A Minibinder Against a Winged Helix-Turn-Helix Regulator

The starting design was a 66-residue helical minibinder that lay with its first and third helices against a winged helix-turn-helix transcriptional regulator from the DPANN group. Every structure and outcome here reflects a computed prediction of the interface, not an experiment.

Target sequence: MIPKESAIENQALFERIRLISNPKRFKIIELTQENQLSITELSSKLKLAYNKCADYVKMLEQLRLIQKNKMGKEVRIRSKVKLSKNKIELG

Starting binder: DEEDIVEEFFDKLYNGELSPEELIDLAKEFREFIKENAKEGDERYANIVSQLFAEIFAIEFLKKNQ

Co-folded model of the target and the binder:
Amino acid sequence: MIPKESAIENQALFERIRLISNPKRFKIIELTQENQLSITELSSKLKLAYNKCADYVKMLEQLRLIQKNKMGKEVRIRSKVKLSKNKIELG
Amino acid sequence: DEEDIVEEFFDKLYNGELSPEELIDLAKEFREFIKENAKEGDERYANIVSQLFAEIFAIEFLKKNQ
Repeated sequence: MIPKESAIENQALFERIRLISNPKRFKIIELTQENQLSITELSSKLKLAYNKCADYVKMLEQLRLIQKNKMGKEVRIRSKVKLSKNKIELG
Repeated sequence: DEEDIVEEFFDKLYNGELSPEELIDLAKEFREFIKENAKEGDERYANIVSQLFAEIFAIEFLKKNQ
């Protein structure tokens, strides 16, 4: 028997997997493992329009895959999940 | 482009009325997409996303055939 909370967690996990299956959204997580980067820096590295990159960041933040850190007047992005060679800690 | 393709694969997997053969073909297409979008230095994407997809595909395939 699977508890109701487990069913909800599985749905959230599936949504996180769907989101990171996009190569550029996955790359945002990868690039921000060790460095906090601005949306401007991310959009440049990914060769995305600023607004497209901002949308990806919003999607990832909504599923708690990244966090925004305010550093003065600048907002920088840092991954909330750990990547290793063969796995991602999604919960 | 990549966003549309990924969304299409997941929509078909979760919401599609696909035969077992069509589901297997979908999985093959998604695995090829992952390989084509993996680059040198992006092996983590290919390894991680392939494994996660295989896990959710197995769950969905069993649901549709049980």

From the binder's first helix, V6, F10 and Y14 covered a helical stretch of the target bearing F14, I17, R18 and S21, while E3 and E7 paired with basic residues. From its third helix, Y45 and I48 flanked the target's F26. Each new design was compared with the best so far, called the parent. All changes refer to binder positions.

The first design, N47L with I56K, outperformed the starting binder in silico. In the third helix, L47 rested against the target's N86, where asparagine had made a hydrogen bond. Position 56 gave up nonpolar contact with the target's F14 and I17 for a salt bridge to its E5. The pose also shifted, and the binder's second helix left the target's P23, so neither change could be credited alone. This design became the parent.

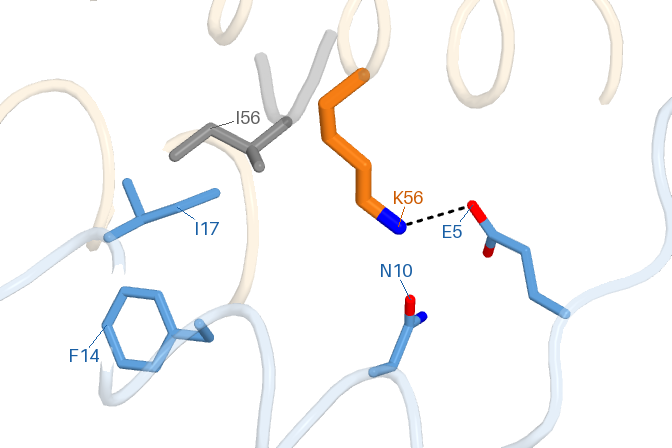
I56K, with the old side chain in gray, the new one in orange, and target residues E5, N10, F14 and I17 in blue. The close-ups each come from a single predicted structure, whose polar contacts are dashed; the discussion ignores those that don't recur across predictions.

E3S with Y45R underperformed the parent by a wide margin in silico. Serine touched the target's N22 but lacked the glutamate's salt bridge to K24 and hydrogen bond to Y56. R45 still hydrogen-bonded to the backbone of the target's S21, though it no longer packed against that residue. Removing an acid and adding a base probably suited this positively charged surface poorly.

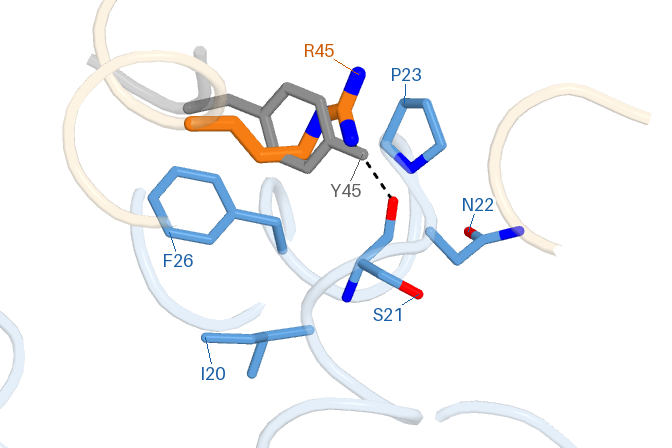
Y45R beside target residues S21, P23 and F26.

Combining D4N and Q51L gave a design that underperformed badly and had no reliable predicted pose. In the parent, D4 only grazed the target's N22, and Q51 lay against its N86. Such modest contacts did not explain so large a loss.

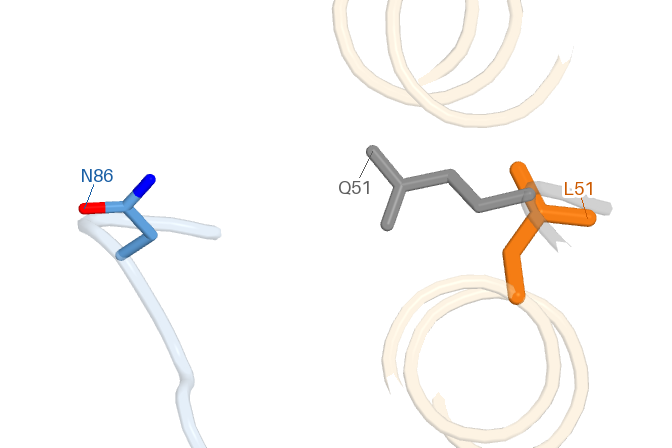
Q51L near the target's N86.

With F10V and L62Y, the design fell far short of the parent in silico. The smaller valine met the target's F14 and R18 instead of I17 and S21, while Y62 lost the leucine's hold on the target's I2. The binder's K56 also lost its salt bridge. The phenyl ring may have helped seat the first helix.

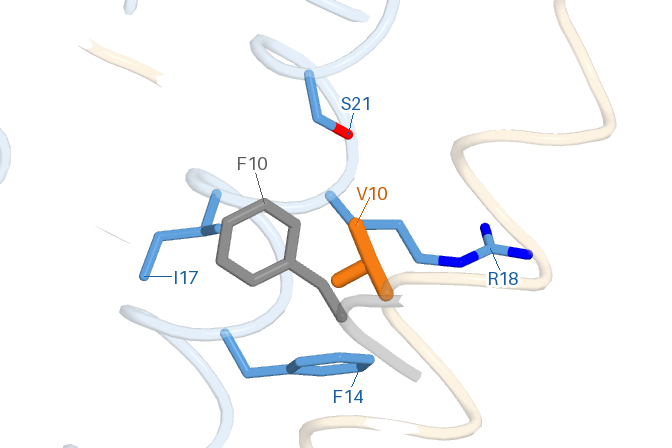
F10V among target residues F14, I17, R18 and S21.

V6Q and Y45V together underperformed severely, and the binder could not be placed with confidence. Both original residues had packed against the target's S21. Valine has neither the reach of tyrosine nor its hydroxyl, and glutamine is longer and more polar than valine, so either change could have disturbed that site.

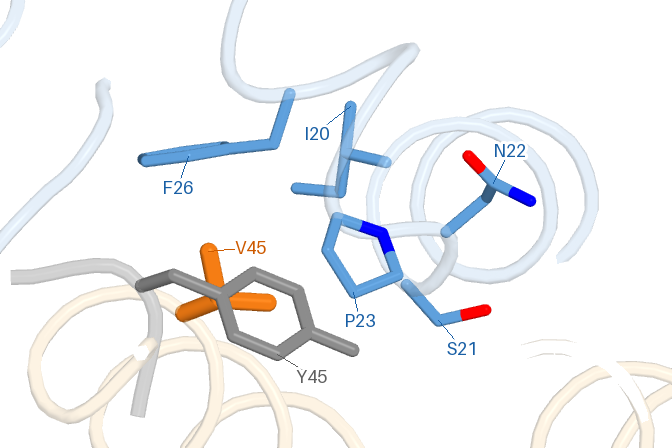
Y45V with target residues S21, P23 and F26.

The design carrying V6D and F10Y also underperformed heavily, without a dependable pose. It put a charge and a hydroxyl where nonpolar side chains had covered the target's I17 and S21. Burying polar groups without partners is costly, which may have been the difficulty.

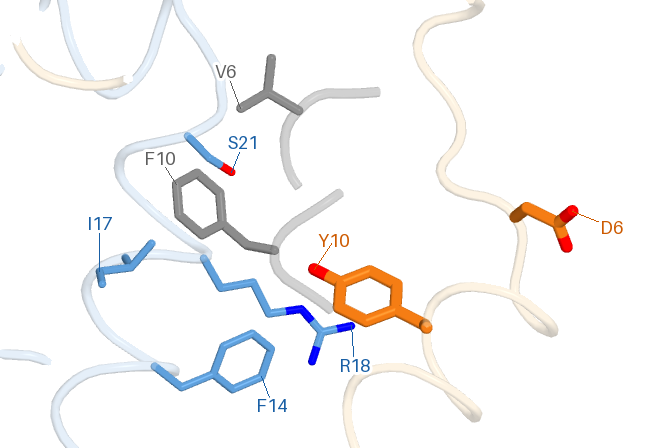
F10Y and V6D laid onto the parent's pose, near target residues I17, R18 and S21.

Pairing E7W with Y45N produced a large drop in silico and left the pose uncertain. E7 had formed salt bridges with the target's R18 and R25, which tryptophan cannot do. Asparagine, in turn, was probably too short to span the target's S21, P23 and F26 as tyrosine had.

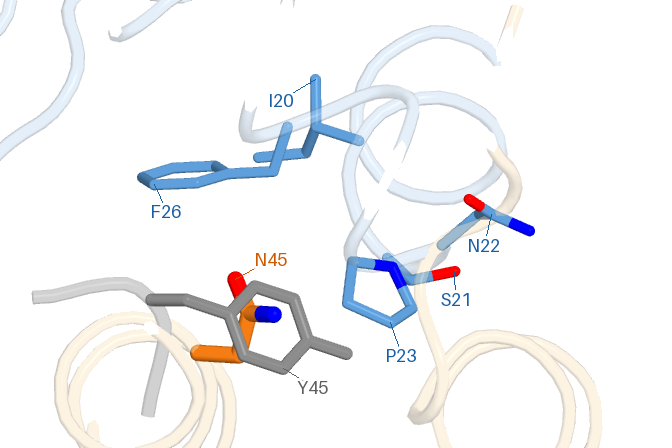
Y45N laid onto the parent's pose, by target residues S21, P23 and F26.

Y14N with Y45W roughly matched the parent in silico. N14 kept contact with the target's F14 but not I17. W45 preserved the tyrosine's packing and hydrogen-bonded to the target backbone at both I20 and S21, suggesting that a large ring with a donor fitted here. The binder's D11 gained a salt bridge to the target's R18 while K56 lost its own, so gains and losses may have cancelled. The parent was retained.

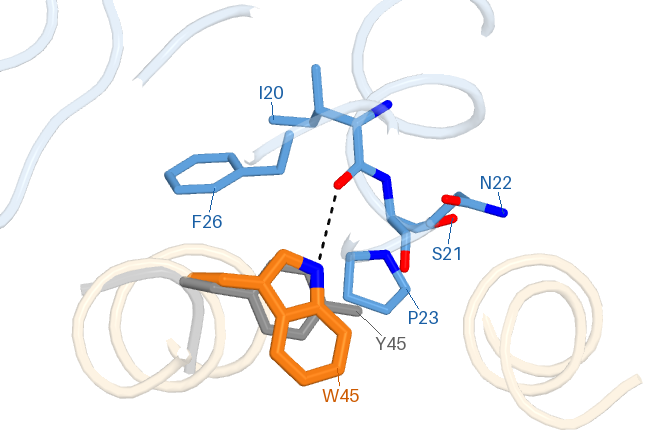
Y45W alongside target residues I20, S21, P23 and F26.

E3D with R44L outperformed the parent in silico. The shorter acid kept the salt bridge to the target's K24 and lay against P23. Leucine gave up the arginine's salt bridge to the target's E30 but extended its packing from F26 to L83 and K85, a patch that plausibly preferred a nonpolar neighbor. The binder's D1 and D4 also engaged the target's K52 and N22, respectively. Both changes were carried into the new parent.

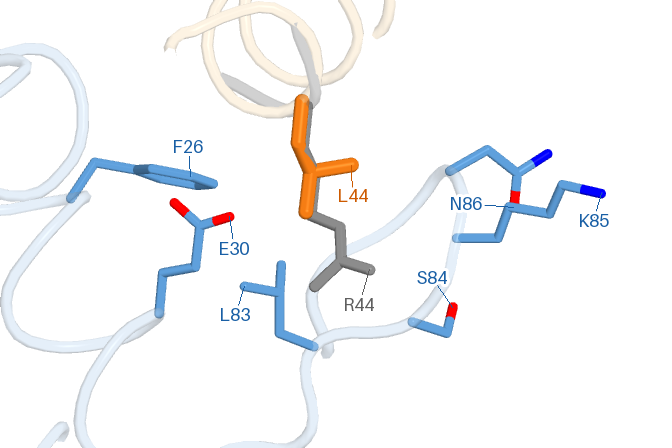
R44L among target residues F26, E30, L83 and K85.

Against this parent, F10I with A54G underperformed sharply and yielded no trustworthy pose. Isoleucine replaced the ring that had covered the target's I17 and S21. A54 had no consistent contact with the target, but glycine tends to destabilize helices and may have weakened the binder's fold.

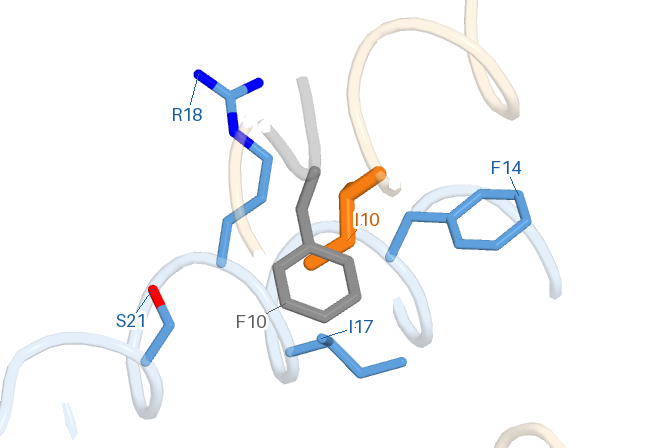
F10I near target residues I17, R18 and S21.

V6P with G41F underperformed by a long way. Proline, which can distort a helix, touched the target's P23 instead of S21. In the binder's loop, F41 lost the glycine's backbone hydrogen bond to the target's K27 and found no lasting contact. The binder's D42 paired with K27 instead, but sat near the like-charged E30 of the target.

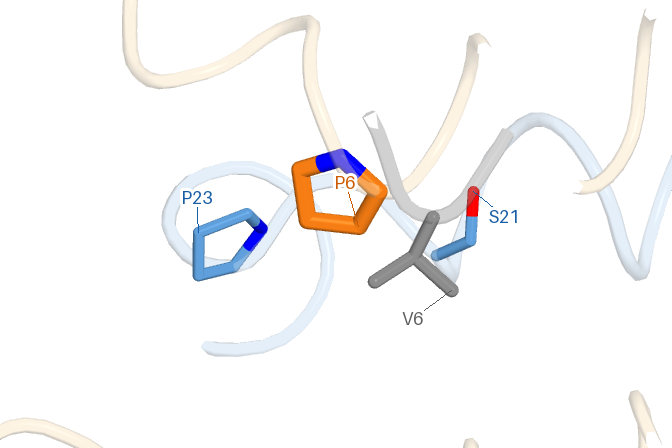
V6P beside target residues S21 and P23.

N15E and Y45F gave a design that underperformed the parent in silico. Position 15 lost only a glancing contact with the target's F14. F45 still packed against the target's S21, P23 and F26, but without a hydroxyl it made no hydrogen bond to the backbone. That bond probably mattered, although the binder's D3 also lost its salt bridge.

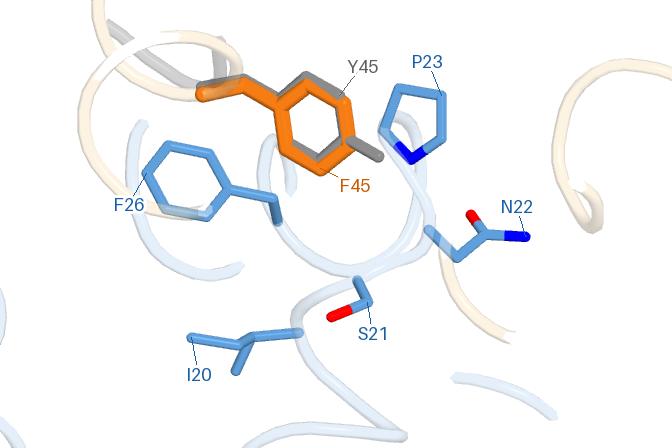
Y45F against target residues S21, N22, P23 and F26.

V6P combined with F10I underperformed as well. P6 had no stable contact, I10 moved to the target's F14 and R18, and the binder's D3 and E7 lost their salt bridges. The setback was milder than when either change had its earlier partner, hinting that A54G and G41F carried costs of their own.

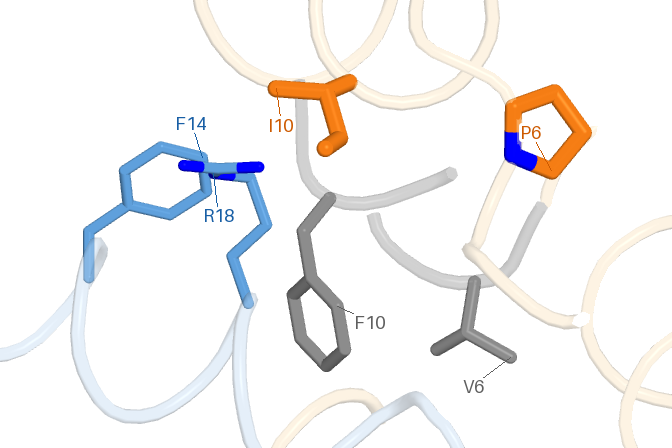
F10I and V6P near target residues F14 and R18, with the parent laid onto the new pose.

D11I with S50L greatly underperformed in silico. Isoleucine packed against the target's F14 and R18, where aspartate had hardly reached F14, and position 50 stayed out of steady contact. Elsewhere, the binder's G41 and L47 lost their contacts with the target's K27 and N86. Added local packing did not ensure a better design, and the cause of the loss was unclear.

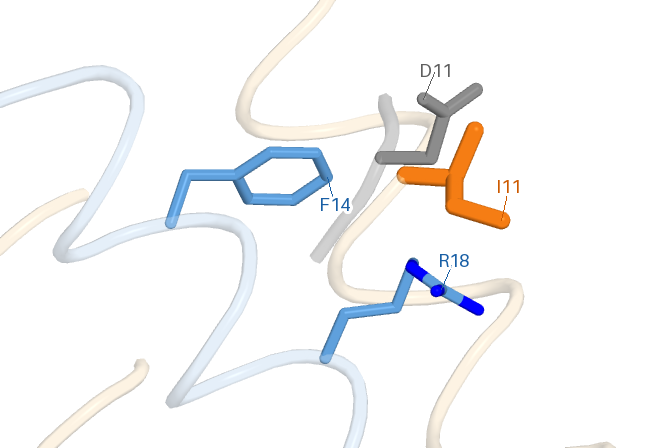
D11I next to target residues F14 and R18.

When L44A was joined with Y45Q, the design underperformed drastically and had no credible pose. Both original side chains had covered the target's F26. Alanine is small, and glutamine offers a donor but no ring, so much of that cover was probably lost.

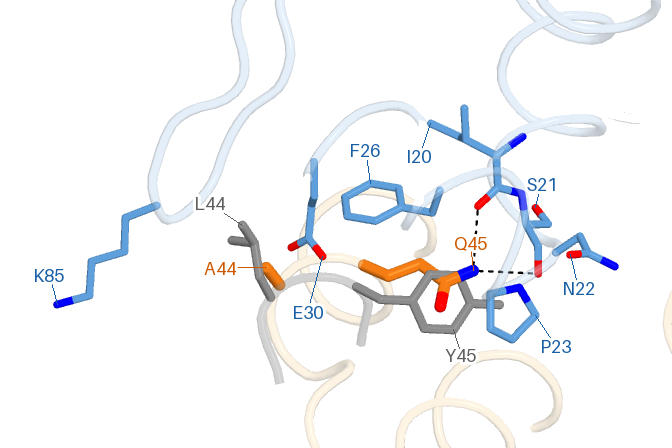
Y45Q and L44A around target residues S21, P23, F26 and K85.

V6L with F10Q likewise underperformed by a large margin, with the pose unresolved. Leucine may have crowded the target's S21, while glutamine offered its I17 a polar amide in place of a hydrophobic ring.

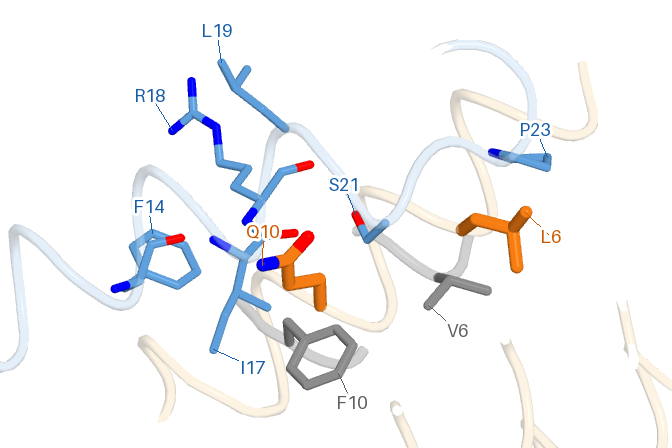
F10Q and V6L laid onto the parent's pose, near target residues I17, R18 and S21.

The best design overall carried E3D, R44L, N47L and I56K. It outperformed the start in silico and had a confidently predicted interface.

Final binder: DEDDIVEEFFDKLYNGELSPEELIDLAKEFREFIKENAKEGDELYALIVSQLFAEKFAIEFLKKNQ

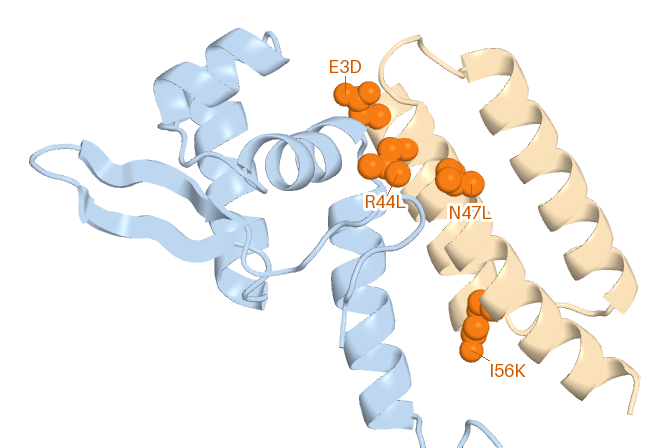
The final complex, with the target in pale blue, the binder in pale orange, and side chains that differ from the start as orange spheres.

Because changes always came in pairs, the preferences at single positions remained inferences. The predictions favored a nonpolar center, with the binder's V6, F10 and L52 over the target's I17 and S21, and its L44 and I48 against the target's F26 and the loop from L83 to I88. Position 45 appeared to need both an aromatic ring and a donor for the target's backbone, as tyrosine or tryptophan provided. Around this center, the predictions favored acids at binder positions 1, 3 and 7, facing the target's K52, K24, R18 and R25. They disfavored designs that replaced V6 or F10, removed the acid at 3 or 7, put a nonaromatic residue at 45, or introduced bulk at G41 or glycine into the third helix.